How does a small protein cover a helical surface where greasy and aromatic side chains sit among charged ones? Burying the former is favorable, but burying the latter without a partner is costly. The target here is a RelE/ParE family toxin of a type II toxin-antitoxin system from Hyphomicrobiales, and the binder is a 66-residue minibinder. All structures and outcomes are computed, so each effect on binding is a prediction rather than a measurement.

Target sequence: MATEVVWSRLARTDLIDIYVNVGSHNPGAAERLYDRLEERAAQLALQPRMGPRRPDIRPSTRVLVEAPFLILYETIPDSDEEPVDEVEIIRVLDGRRDLTAFLDAVENPADG

Starting binder: MEELEEYMRAYQVVRGGRRMFGYDDAELSEILRDAGFSEEQIETVFKFADDDDFEAYVKEQEEAAQ

Folding the sequences together gives this model.
């Protein structure tokens, strides 16, 4: 087994929210969206470093685009050269809305 | 119909959570509570999901619309 892909608790919540919003208007579209995201996650198992690093978010964070969504993830170990044991998907964000709100929260942490 | 729309949203949470991540009822209940559903609404939504009554009801409404 090369690399395992796992979804964090927050990423699962993100994906369910997306599924519900899309599925409330078009259930078939929600199913197709999940199929696309599952396929992208399978690609990460094969090429864990395909998403470029985003140190402006966090030093360990990489981003993979599945428009209009952004898949934020990390490799374990977090290195550029070692074999990757696991990809952890941290968040799934709407690239036009959620990233702006997410970055605003990171820039102004209330509990520092 | 406003109540029906709320149940449809909750139904999709149960359906999506089971399909994508295999969540059990306790995990789905927590998600629905965080979304603002009462325990009674959550119980009703699980009955809809388990019995497929919700989709059958929607089909009957569509047939009645001419």
């Amino acid at each position: 087994m090369a690399t395992e892909v796992v979804w964090s608790r927050l990423a699962r919540t993100d994906l369910i929210d997306i599924y519900v919003n899309v599925g409330s208007h078009n259930p078939g579209a929600a199913e197709r969206l999940y199929d696309r995201l599952e396929e992208r996650a399978a690609q990460l198992a094969l090429q864990p470093r395909m998403g470029p690093r985003r140190p402006d978010i966090r030093p360990s964070t990489r981003v993979l685009v599945e428009a209009p969504f952004l898949i934020l993830y990390e490799t374990i170990p977090d290195s550029d050269e070692e074999p990757v044991d696991e990809v952890e998907i941290i968040r799934v964000l709407d690239g036009r809305r959620d990233l702006t709100a997410f970055l605003d929260a990171v820039e102004n942490p209330a509990d520092g | 119909m406003e109540e029906l729309e709320e149940y449809m949203r909750a139904y999709q949470v149960v359906r999506g959570g089971r399909r994508m991540f295999g969540y059990d009822d306790a995990e789905l209940s927590e998600i629905l509570r965080d979304a603002g559903f009462s325990e009674e609404q959550i119980e009703t939504v699980f009955k809809f999901a388990d019995d497929d009554d919700f989709e059958a009801y929607v089909k009957e409404q569509e047939e009645a619309a001419q």

At the start, the binder's first helix supplies most of the interface. Its R9, Q12 and V13 lie against target V20, its M20 and F21 meet the patch around target L15 and I16, and its R15 and R19 pair with acidic side chains. Each trial applies one or more swaps to the template, the best design so far.

Trial 1, Y23V, ranks worse. In the loop after the first helix, binder Y23 rests on target R12 and I16. With valine, no reliable binding arrangement emerges, perhaps because a small branched side chain cannot cover the same surface as the ring.

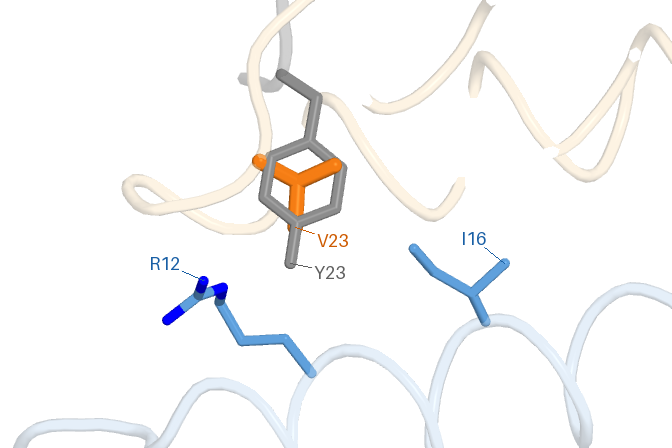
Y23V near target R12 and I16, with the old side chain gray, the new one orange and target residues blue. Dashes in these pictures mark polar contacts in a single prediction; the text goes by what most predictions agree on, which may be fewer bonds.

Trial 2, E6Q+Q12L+V13S+I31H, is a predicted gain and becomes the template. In the first helix, L12 keeps the glutamine's contacts with target V20 and G23 and adds Y19 and S24, while S13 only grazes target I16 and V20. Neither Q6 nor H31, in the second helix, holds a steady contact. Leucine's broader nonpolar packing is a plausible cause, though no swap is tested alone.

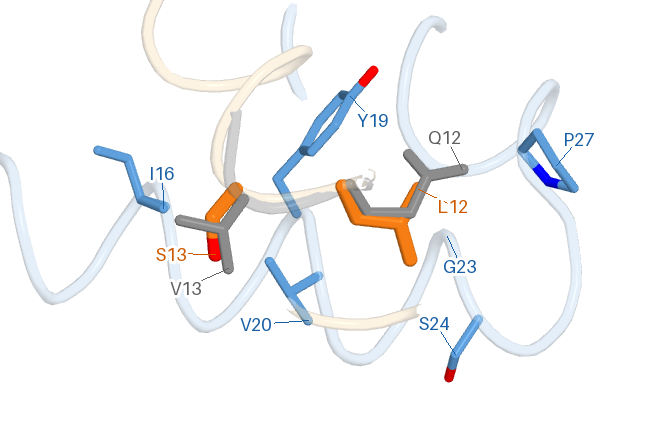
Q12L and V13S beside target I16, Y19, V20, G23 and S24.

In trial 3, L12M leaves the ranking about the same, and leucine stays. Methionine still covers target Y19, V20 and G23, trading S24 for P27. This shallow surface seems to accept either nonpolar chain.

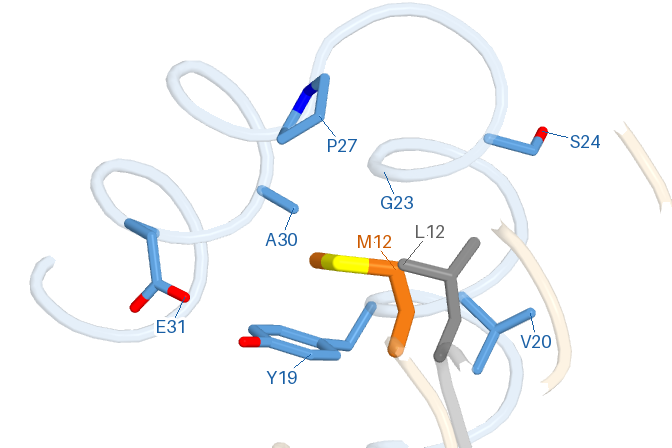
L12M with target Y19, V20, G23, S24 and P27.

Trial 4, S13G+R19Y+F21Y, is predicted to be severely damaging. The complex becomes too uncertain to read new contacts from. Binder R19 loses the charge that pairs with target E31 and D35, and F21, which nestles among target W7, R12, L15 and I16, acquires a hydroxyl that may be costly to bury. Glycine could also loosen the first helix.

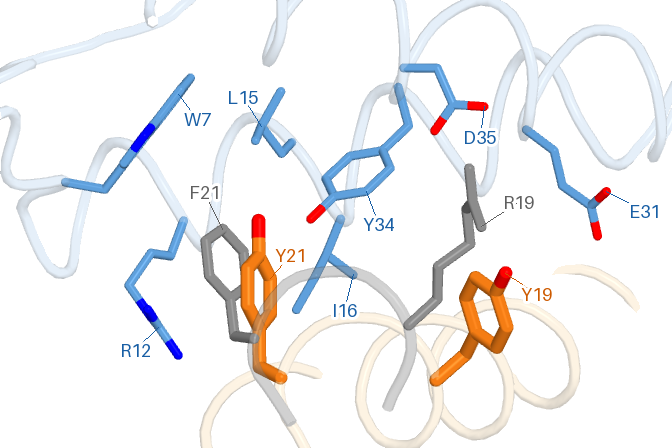
F21Y and R19Y with target W7, R12, L15, I16, E31, Y34 and D35.

R9Y+L12K+R15H+F21V, in trial 5, ranks far worse and yields no dependable model of the complex. In the template, binder R9 and L12 cover target V20, while R15 hydrogen-bonds to target Y19 and pairs with E31. The swaps put a charge at a nonpolar contact, probably weaken the salt bridge and remove the F21 ring, so blame cannot be assigned to any one.

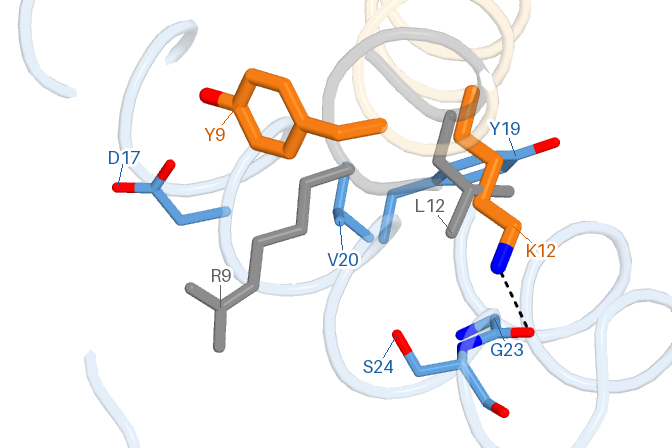
L12K and R9Y near target D17, Y19, V20, G23 and S24.

Trial 6, L12V, is expected to reduce affinity. The binder can no longer be placed with confidence. Valine is nonpolar like leucine and methionine, but it is shorter and less comfortable in a helix, so covering target Y19, V20 and G23 probably takes reach as well as greasiness.

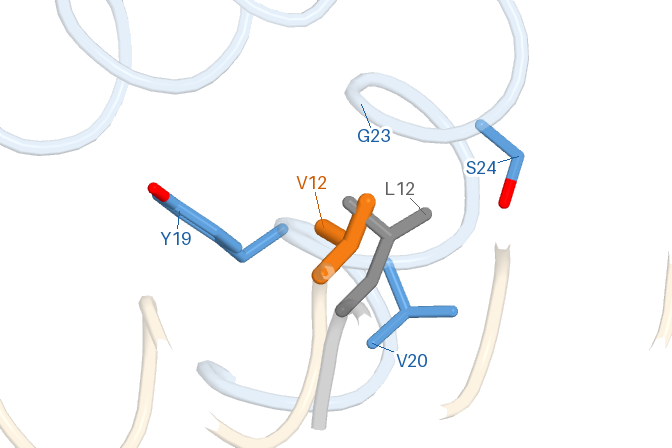
L12V facing target Y19, V20, G23 and S24.

Trial 7, M8Q+R9E+L12S+M20F, brings a large predicted loss, and the binding geometry is left unresolved. Binder M8, which touches target S24, turns polar, R9 reverses its charge, and L12 shrinks. A rigid ring also replaces the flexible M20 among target L15, I16, Y19 and Y34. Lost packing or crowding could each contribute.

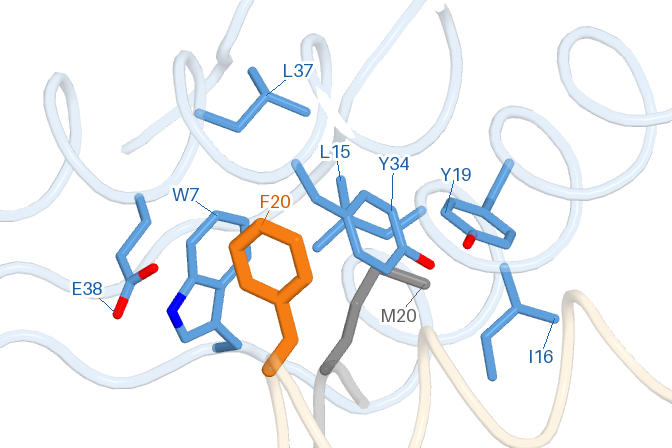
M20F among target L15, I16, Y19 and Y34.

In trial 8, S13V+M20F+Y23I+F46L ranks worse, again without a trustworthy complex. Position 13 merely regains its starting valine, and F46, in the third helix, has no steady target contact to lose. Suspicion falls on the ring at 20 and on removing Y23 from target R12 and I16, the latter echoing trial 1.

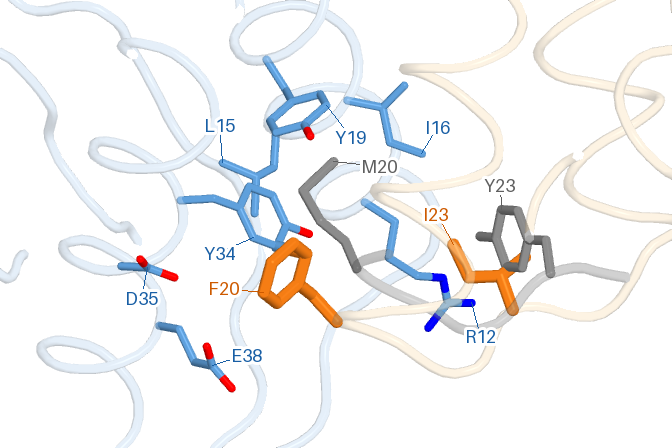
M20F and Y23I near target R12, L15, I16, Y19 and Y34.

R15K, trial 9, is predicted to be tolerated, with no real change in rank, so the template stands. Lysine keeps the salt bridge to target E31 but drops the hydrogen bond to Y19. The positive charge appears to matter more than that extra bond.

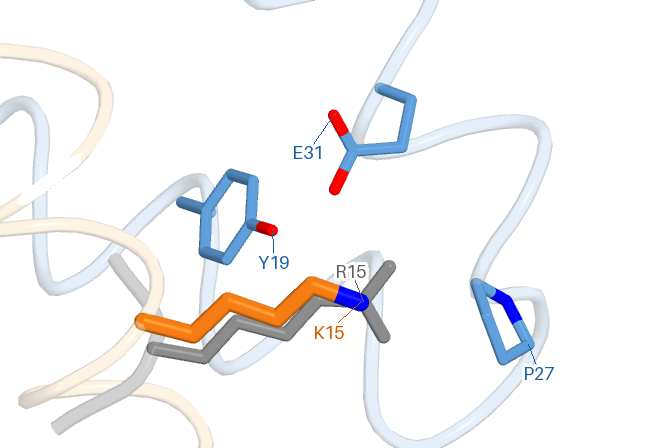
R15K with target Y19, P27 and E31.

Trial 10, R9H+L12F+G16Y+Y23V, is a predicted loss, and its contacts cannot be established. Rings arrive at 9 and 12, both over target V20, and at 16, where glycine only brushes target Y19. Since Y23V ranked worse alone, this result says little about those rings.

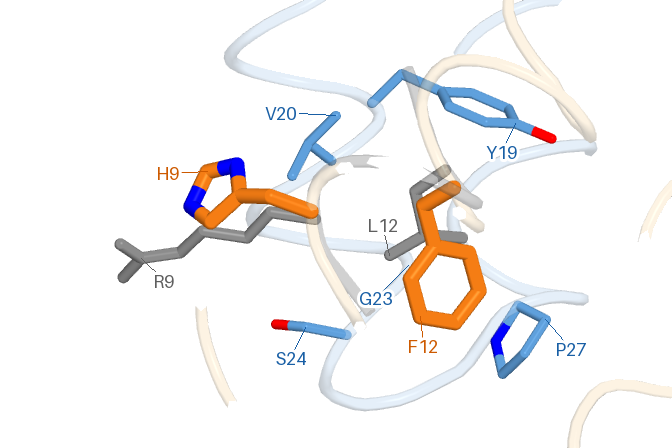
L12F and R9H near target Y19, V20, G23 and S24, with the variant laid onto the earlier design's pose.

Trial 11, G16L+M20A+F46L, is expected to enhance affinity, and all three swaps are carried forward. L16 now packs against target L15, I16, Y19 and Y34, the very residues M20 covered, while A20 retains only Y34. This looks like a handover: the same patch is filled from one helical turn earlier, with alanine making room. L46 stays out of steady contact. In the second helix, binder E30 gains a salt bridge to target R9, and H31 settles against target T13. The contributions cannot be separated.

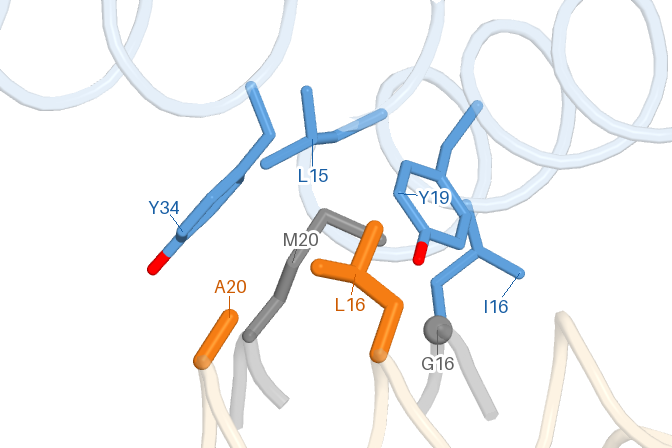
M20A and G16L with target L15, I16, Y19 and Y34.

For trial 12, E30L, the prediction is essentially no change, and glutamate is kept. Leucine gives up the salt bridge to target R9 and finds no lasting contact in its place. That ion pair seems dispensable, as solvent-exposed ones often are.

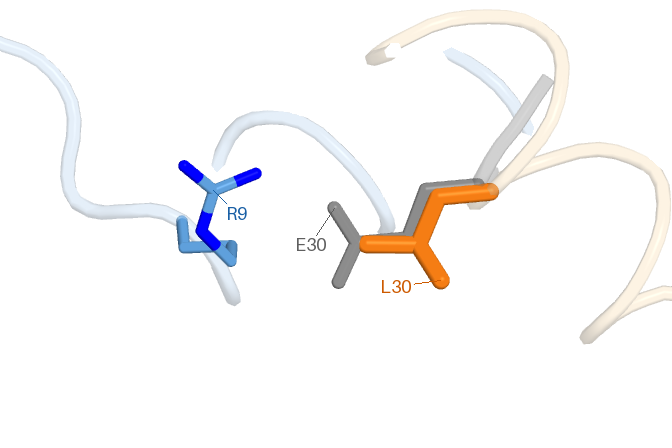
E30L beside target R9.

Trial 13, Y7T, ranks better and enters the template. Neither side chain at this first-helix position touches the target steadily, so the contacts do not explain the result.

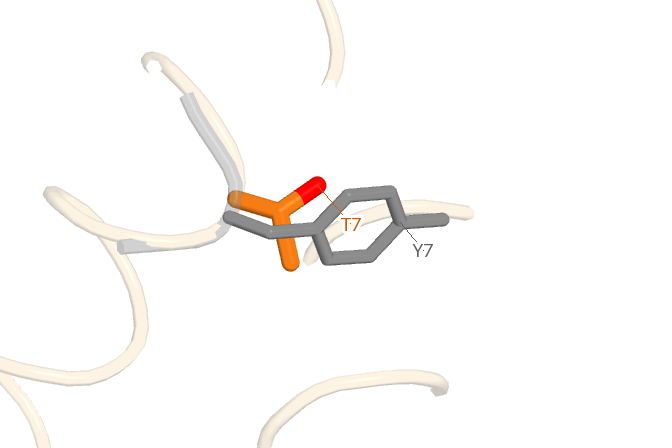
Y7T, with no target residue close enough to draw.

E2T, in trial 14, is predicted to be advantageous and is also retained. The swap removes a negative charge from the binder's N-terminal loop, but neither residue engages the target, and the cause is unclear.

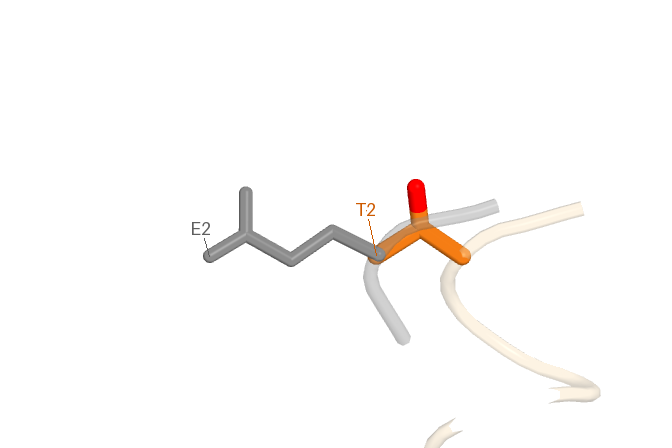
E2T, with no target residue near enough to show.

Trial 15, L16F+R19H+F21M, ranks far worse, leaving no credible bound arrangement. Phenylalanine may be too bulky where L16 fits against target Y19 and Y34. Histidine is a poor substitute for R19's charge at target E31, and methionine lacks the flat face that F21 offers near target W7. Any of these could be responsible.

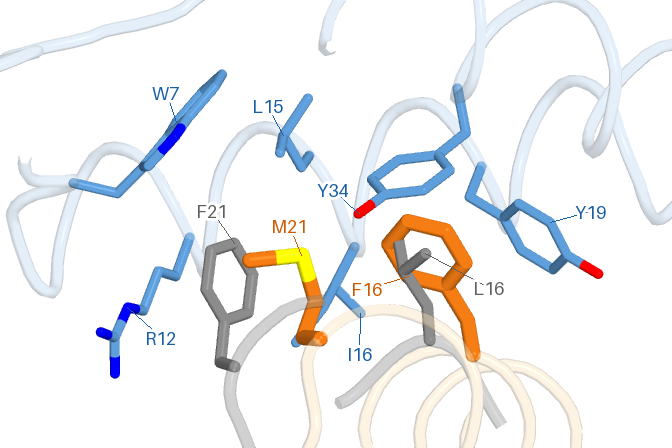
L16F and F21M with target W7, R12, L15, I16, Y19 and Y34.

Trial 16, S29R, ranks level with the template and is not adopted. This second-helix position has no steady target contact with either residue, consistent with the added charge making little difference.

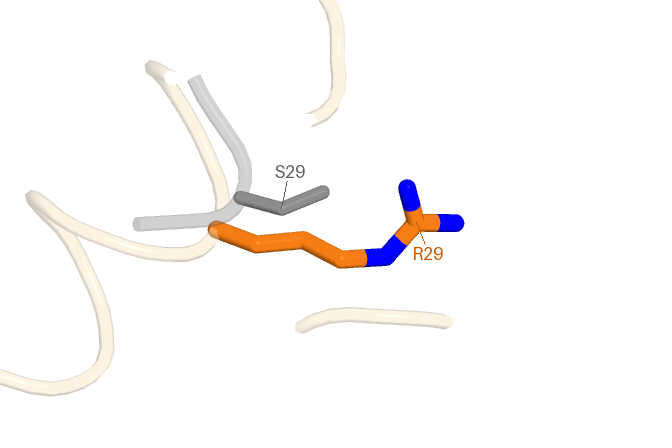
S29R, with no target residue in drawing range.

In trial 17, Y11W+R15K+Q41S gives a predicted gain and becomes the template. K15 again keeps the salt bridge to target E31 and loses the hydrogen bond to Y19. Positions 11 and 41, in the first and third helices, form no steady target contact before or after. R15K was neutral on an earlier template, which hints at the other swaps, but the contacts offer no explanation.

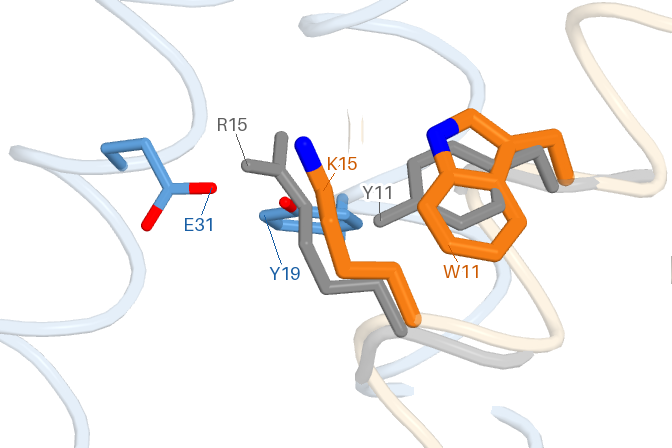
R15K and Y11W with target Y19 and E31.

This design is the best overall, ranking far better than the start with a confidently predicted interface. It carries E2T+E6Q+Y7T+Y11W+Q12L+V13S+R15K+G16L+M20A+I31H+Q41S+F46L.

Final binder: MTELEQTMRAWLSVKLGRRAFGYDDAELSEHLRDAGFSEESIETVLKFADDDDFEAYVKEQEEAAQ

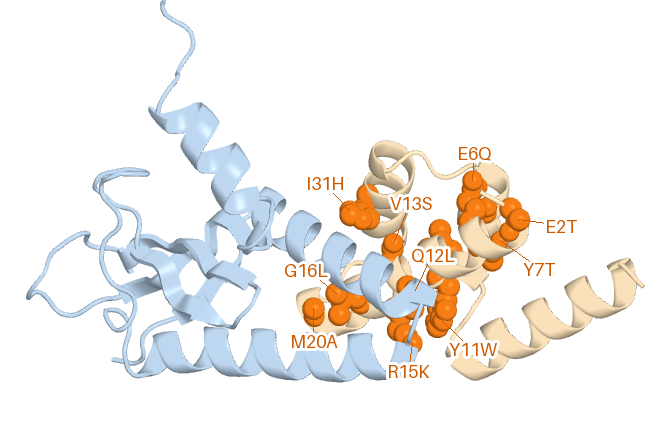
The final complex, with the target pale blue, the binder pale orange and side chains that differ from the start as orange spheres.

For this target, the predictions favor a helix with a nonpolar face bordered by positive charges. Binder position 12 suits leucine or methionine over target Y19, V20 and G23. Leucine at 16, paired with alanine at 20, covers the patch of target L15, I16, Y19 and Y34. F21 lies against target W7, R12, L15 and I16, with Y23 alongside on target R12. At the border, lysine or arginine at 15 pairs with target E31, and R19 with both E31 and D35. Binder M8, R9 and H31 extend the contact, R9 ending up hydrogen-bonded to target N21 and S24, while the salt bridge from binder E30 appears optional.

The clearest things to avoid are valine at 12 or 23, each a predicted loss on its own. Replacing R9, R19 or F21, or putting an aromatic ring at 16 or 20, also accompanies predicted losses, but only in combinations, so those cautions are less certain.